# Substitutions in a nanobody designed against S23 ribosomal protein

The target was the S23 ribosomal protein from Bacteroidota.

Target sequence: MKRFEDLEVYQKAFEFSIKIYKITSSKIFDSNIKNQIQRAVLSIPLNIAEGFELQSNKQFVKFLYISKGSSGEVRSLLRICERLEYLESKNVQELIIESENISKQLSKFINYLKRSEIY

Starting nanobody, numbered sequentially along the chain: QVKLEESGGGLVQAGGSLRLSCAASGSSFEDLSIGWFRQAPGKEREFVADIRFIRGRTYYADSVKGRFTIYRDNYKNTVYLQMNSLKPEDTAVYYCNALDFRTLTEYWGQGTQVTVSS

All structures, and the effect of every sequence change, were inferred from computational predictions rather than measured.

## R52S

R52, in CDR2 of the nanobody, lay against target Y112 and hydrogen-bonded to target S116. When R52S was modeled, the stability of the complex was essentially unaffected. The serine hydrogen-bonded to Y112, as did nanobody D50, and nanobody I54 reached target F109. These gains may have offset the loss of the arginine. The starting design remained the baseline, the best design so far.

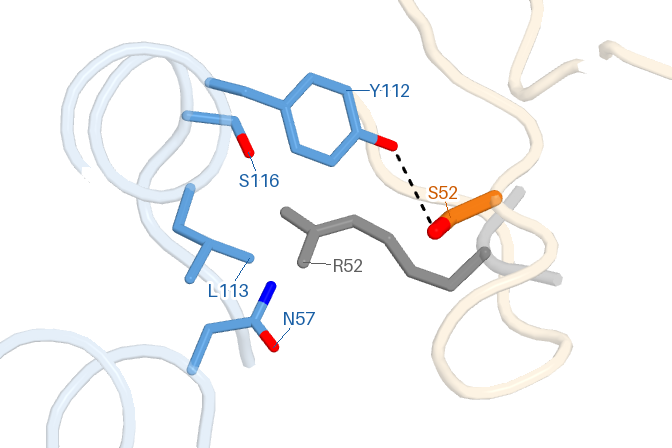
R52S is shown near target N57, Y112, L113 and S116, with the old side chain in gray, the new one in orange and target residues in blue. Here and below, any dashes link polar atoms that lie close in one sampled model; the description keeps to bonds found in a majority of the models.

## L99F and F101W

In CDR3, L99 touched target Y112, while F101 rested against target K2, D6, L7 and F52. Introducing L99F and F101W together gave far tighter predicted binding. F99 now spanned target F109 and Y112, W101 kept its predecessor's partners, and nanobody L104 reached target V9. Larger aromatic side chains probably covered this hydrophobic surface more fully, although the mutant did not separate their contributions. Both were carried into the baseline.

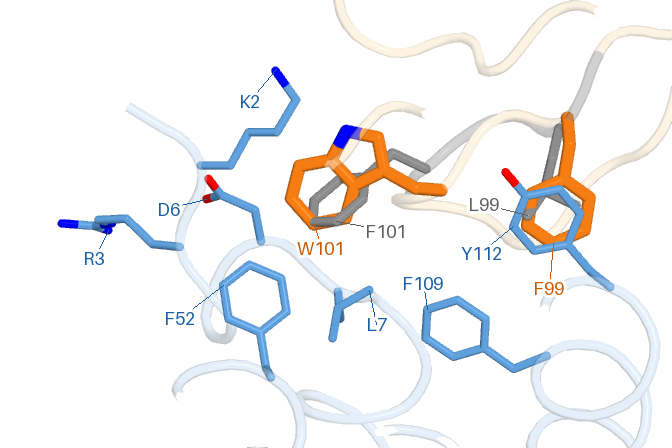
L99F and F101W are shown with target K2, R3, D6, L7, F52, F109 and Y112.

## S33L and R55T

S33, in CDR1, touched and hydrogen-bonded to target Y112, and R55, in CDR2, hydrogen-bonded to target Q55. For the mutant with S33L and R55T, the predicted strength of binding fell. L33 still touched Y112 but could not hydrogen-bond through its side chain, and T55 found no stable partner. Either the lost polar contacts or the extra bulk beside Y112 could have been responsible. Neither substitution was kept.

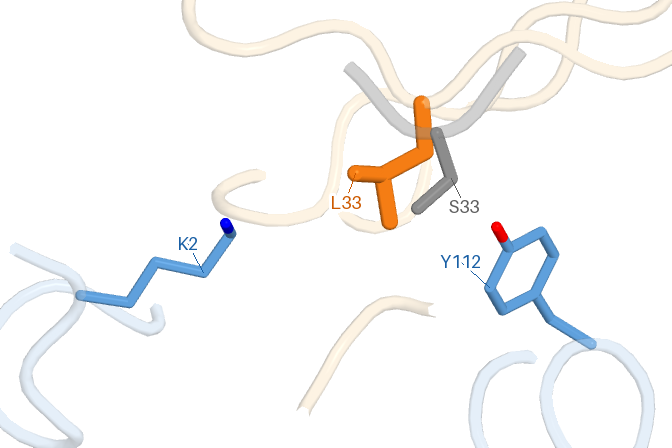
S33L is shown with target K2 and Y112.

## R52K

In the baseline, nanobody R52 still contacted target Y112 and S116, and lay near the like charge of target R115. When R52K was modeled, the complex was destabilized. Lysine preserved the Y112 and S116 contacts, but the hydrogen bond from nanobody R55 to target Q55 disappeared. The cost may have been indirect, since serine had been tolerated here in the starting design. Arginine was retained.

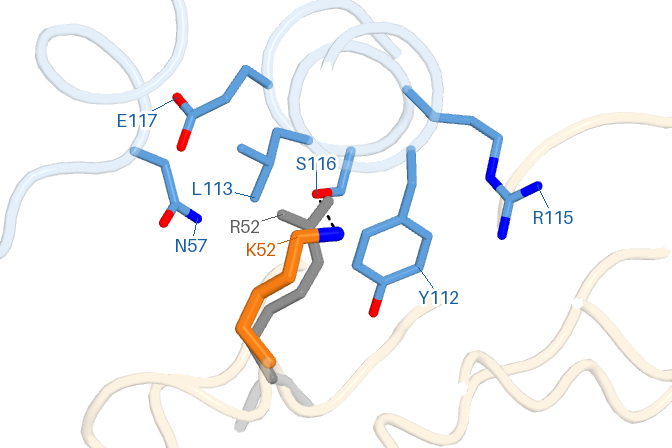
R52K is shown with target N57, Y112, L113, R115, S116 and E117.

## Y59V

Y59, in CDR2, rested on target S116. With Y59V introduced, looser binding was predicted, and the substitution was discarded. Valine also reached S116, so the contacts offered no clear explanation, though its short, branched side chain may have covered less surface than the ring.

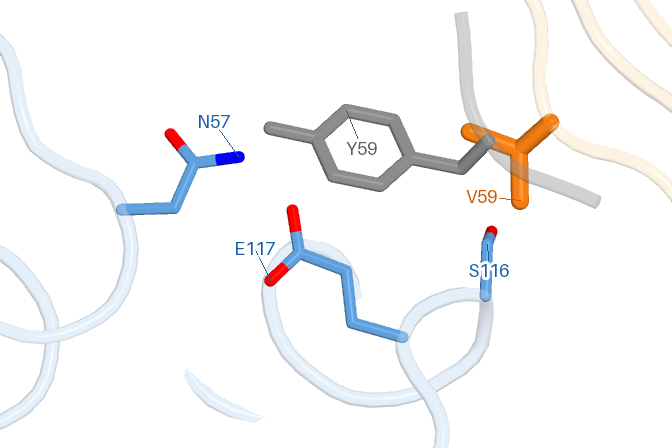
Y59V is shown with target N57, S116 and E117.

## S33G

Nanobody S33 lay against target Y112 and formed a hydrogen bond with it. For the S33G mutant, the computed strength of binding grew. Glycine only grazed Y112, so the hydrogen bond was evidently dispensable. Removing the side chain may have given the tyrosine more room, consistent with the weaker prediction for the mutant containing leucine here. S33G joined the baseline.

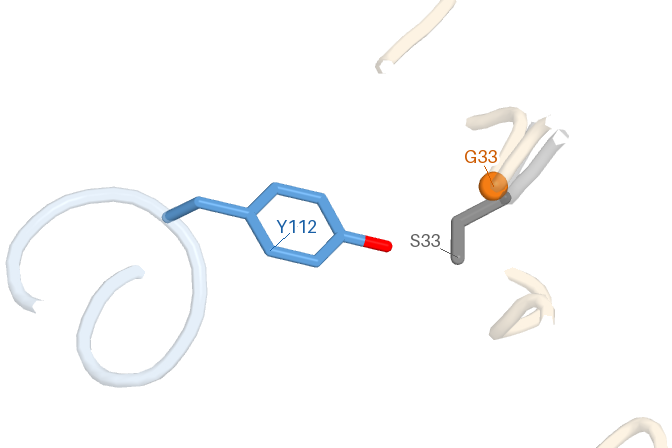
S33G is shown beside target Y112.

## D31E and T103H

D31, in CDR1, made only marginal contact with target K2, and T103, in CDR3, sat against target E8. When D31E and T103H were modeled together, the complex was destabilized. E31 engaged K2 no better, and H103 only brushed target E8 and Q105. The looser fit against E8 may have outweighed a new salt bridge from nanobody R102 to target D6, but neither substitution was tested alone. Both were dropped.

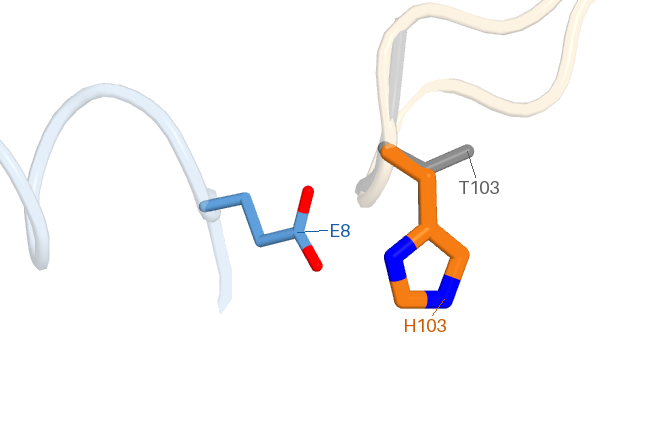
T103H is shown beside target E8.

## E30D

E30, in CDR1, hydrogen-bonded through its backbone to target K2. Introducing E30D left predicted binding about steady. Aspartate made the same bond, as would be expected of a main-chain contact that depends little on side-chain length. The baseline kept E30.

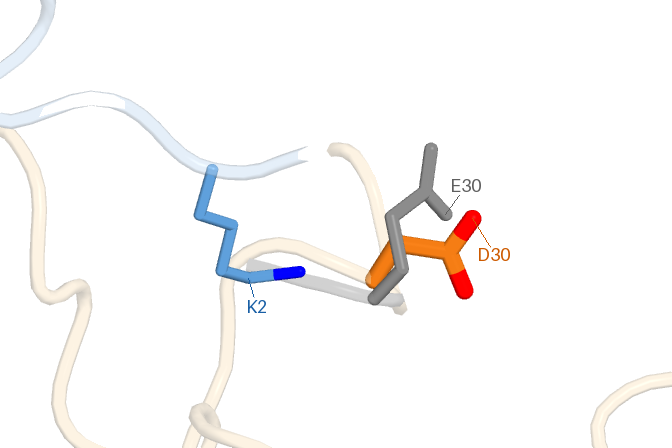
E30D is shown beside target K2.

## G35Y

G35, in CDR1, was in faint contact with target R115. For the G35Y mutant, the predicted strength of binding shrank sharply. The nanobody could no longer be placed on the target with confidence, so no new contacts could be assigned. A tyrosine ring probably did not fit where glycine had left space, and glycine was retained.

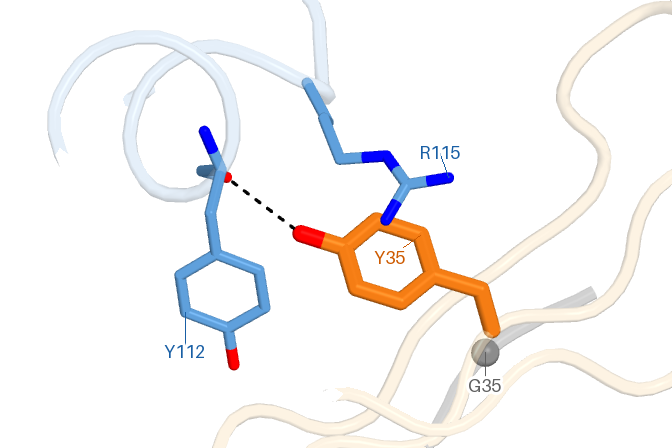
G35Y is shown with target Y112 and R115.

## R52D

Nanobody R52 now lay on target Y112 and hydrogen-bonded to target N57, S116 and the backbone of L113. When R52D was modeled, the complex lost stability. Aspartate kept only the N57 bond, and nanobody R55 again lost its bond to target Q55. Shorter reach may have contributed, but neither length nor charge alone accounted for the serine, lysine and aspartate results together. The baseline was unchanged.

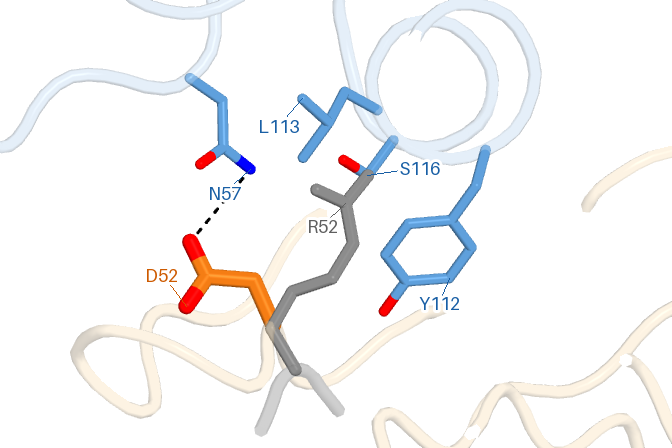
R52D is shown with target N57, Y112, L113 and S116.

## F53P

F53, in CDR2, lay against target K2, F109 and Y112. With F53P introduced, tighter binding was predicted. Proline touched target M1 instead, and nanobody E30 and D31 formed hydrogen bonds to the M1 backbone, while a salt bridge from nanobody D50 to target R115 was lost. Removing the aromatic ring may have relieved crowding near F109 and Y112. This mutant became the baseline.

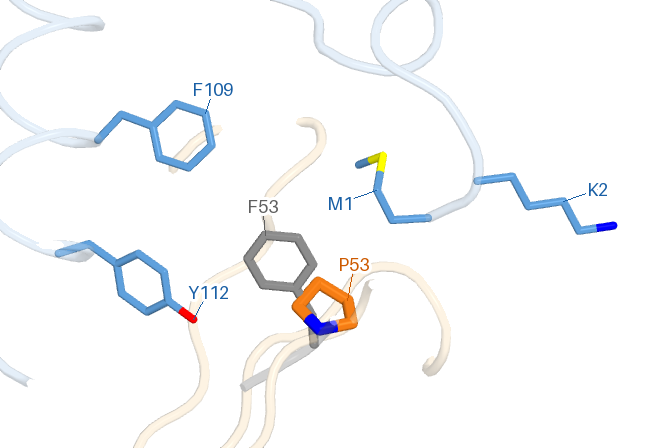
F53P is shown with target M1, K2, F109 and Y112.

## P53A

Nanobody P53 rested on target M1. For the P53A mutant, the predicted strength of binding persisted at about the same level. Alanine only skimmed target K2 and Y112, the hydrogen bonds to M1 vanished, and the salt bridge from nanobody D50 to target R115 returned. Small size therefore seemed to matter more than proline's rigidity or the M1 contacts. The baseline kept proline.

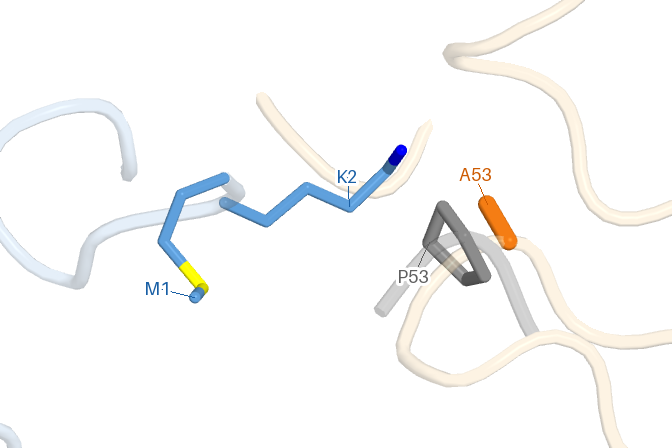
P53A is shown with target M1 and K2.

## L104D

L104, in CDR3, was seated against target V9, Q105 and F109. When L104D was modeled, the complex was strongly destabilized. Aspartate hydrogen-bonded to Q105 and touched target K108, but gave up V9 and F109 and lay near the negative charge of target E8. Nanobody R102 also lost its salt bridge to E8. Lost hydrophobic packing and charge repulsion were the likely causes, and leucine was retained.

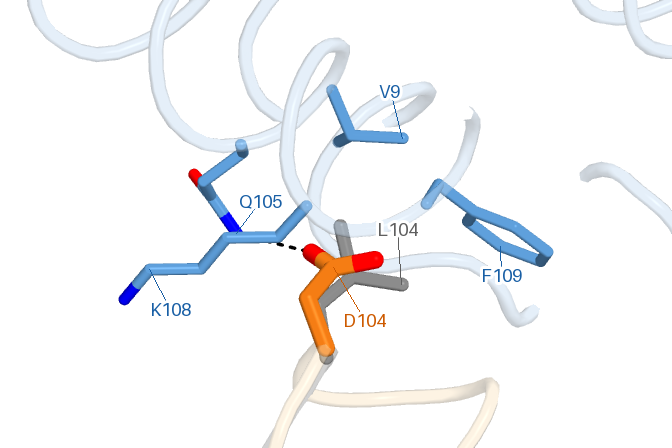
L104D is shown with target V9, Q105, K108 and F109.

## W101F

By this stage, nanobody W101 contacted target M1, F52, F60, F109, Y112 and L113, and hydrogen-bonded to Y112. Introducing W101F, a return to the starting residue, gave looser predicted binding. Phenylalanine reached only F109 and Y112 and made no hydrogen bond. This isolated a benefit of tryptophan, probably arising from its broader ring system and indole NH. W101 stayed in the baseline.

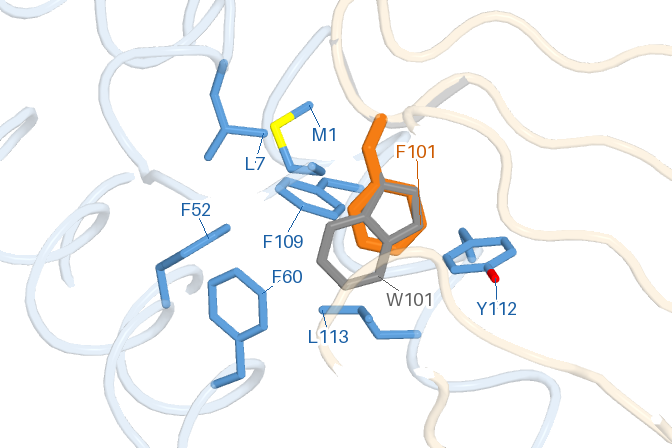
W101F is shown with target M1, L7, F52, F60, F109, Y112 and L113.

## P53Y

The proline at nanobody position 53 touched target M1. For the P53Y mutant, the computed strength of binding dropped steeply. The nanobody shifted on the target and lost its hydrogen bonds to M1, while the tyrosine made only slight contact with target Y112. As alanine had lost the same bonds without penalty, bulk was the likelier cause. The substitution was rejected.

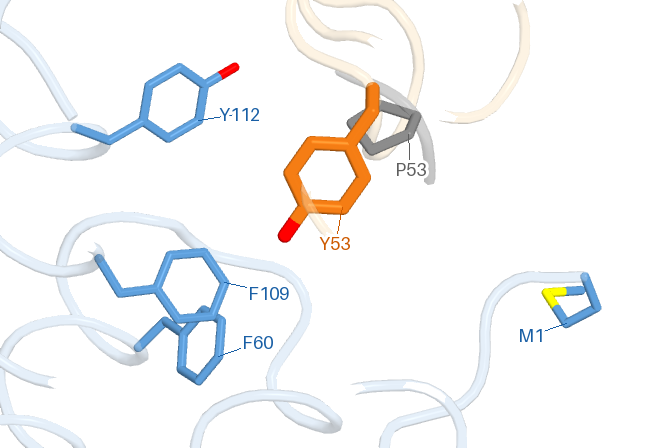
P53Y is shown with target M1, F60, F109 and Y112.

## R57Q and W101Y

R57, in CDR2, hydrogen-bonded to the backbone of target Q55, and nanobody W101 occupied the hydrophobic site around target F52, F60, F109 and Y112. When R57Q and W101Y were modeled together, the complex was destabilized. Q57 preserved the backbone bond. Y101 touched target M1, L7, F109 and Y112 but lost F52, F60, L113 and the hydrogen bond to Y112. The resemblance to W101F pointed to the smaller ring, although R57Q could also have contributed. Neither was kept.

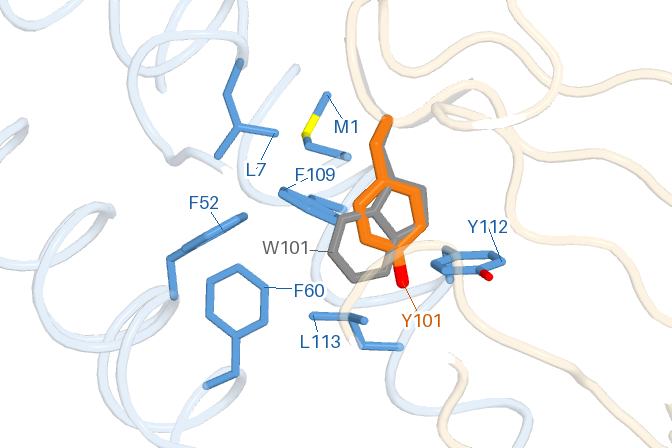
W101Y is shown with target M1, L7, F52, F60, F109, Y112 and L113.

## D50F

D50, in CDR2, lay just within reach of target Y112. With D50F introduced, predicted binding loosened. The new ring settled against Y112, but nanobody R52 lost its contacts with target Y112 and S116, and nanobody W101 lost its hydrogen bond to Y112. The phenylalanine appeared to gain its contact at its neighbors' expense, and aspartate was retained.

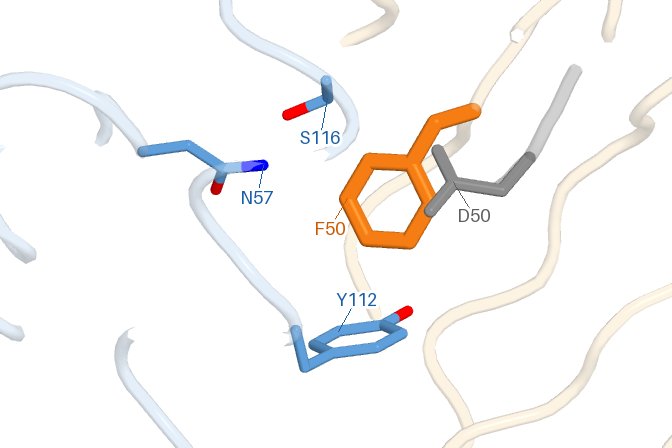
D50F is shown with target N57, Y112 and S116.

## G33Y and R52K

Nanobody G33 grazed target Y112, while nanobody R52 lay against that tyrosine and hydrogen-bonded to target N57 and S116. For the mutant with G33Y and R52K, the predicted strength of binding shrank greatly, and no reliable binding arrangement emerged. R52K alone had cost less in an earlier baseline, suggesting that a bulky ring at position 33 added to the loss. Both substitutions were discarded.

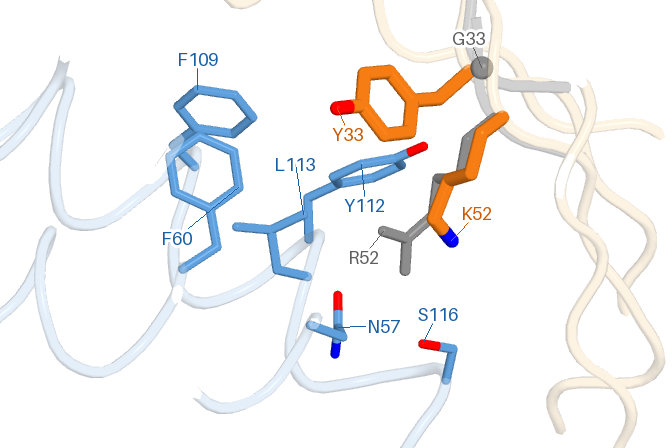
G33Y and R52K are laid onto the earlier design's pose, with target N57, F60, F109, Y112, L113 and S116.

## The resulting design and the target's preferences

The best design carried S33G, F53P, L99F and F101W. It was predicted to bind far better than the starting nanobody, and its interface was modeled with confidence.

Final sequence: QVKLEESGGGLVQAGGSLRLSCAASGSSFEDLGIGWFRQAPGKEREFVADIRPIRGRTYYADSVKGRFTIYRDNYKNTVYLQMNSLKPEDTAVYYCNAFDWRTLTEYWGQGTQVTVSS

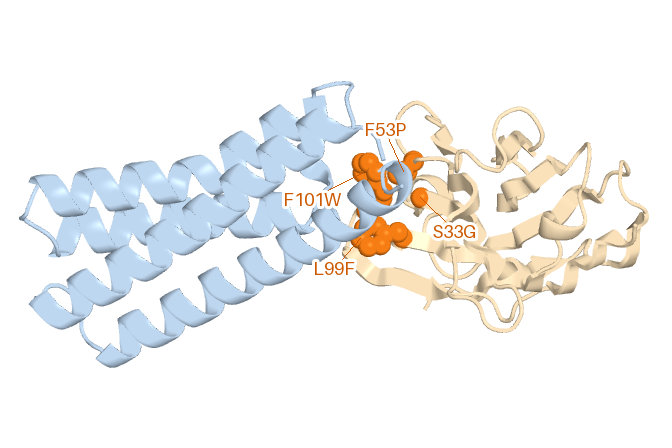
The whole final complex is shown with the target in pale blue, the nanobody in pale orange and side chains that differ from the start as orange spheres.

The predictions favored hydrophobic CDR3 side chains against the helical surface around target F109 and Y112. Tryptophan was preferred at nanobody position 101, where it also reached target F52, F60 and L113. It was accompanied by phenylalanine at 99, never tested alone, and by leucine at 104 against target V9 and F109.

Around this core, the predictions favored retaining nanobody R52, which bonded to target N57 and S116, although serine was tolerated early on. Tyrosine was preferred to valine at 59. Salt bridges from nanobody R102 to target E8 and from nanobody E106 to target R115 flanked the core, but neither nanobody residue was varied.

Elsewhere, the predictions favored leaving room, with glycine at nanobody positions 33 and 35 and proline or alanine at 53. The changes to avoid were smaller rings at 101, a negative charge at 104 beside target E8, and bulky side chains at 33, 35, 50 or 53, close to target Y112 and R115.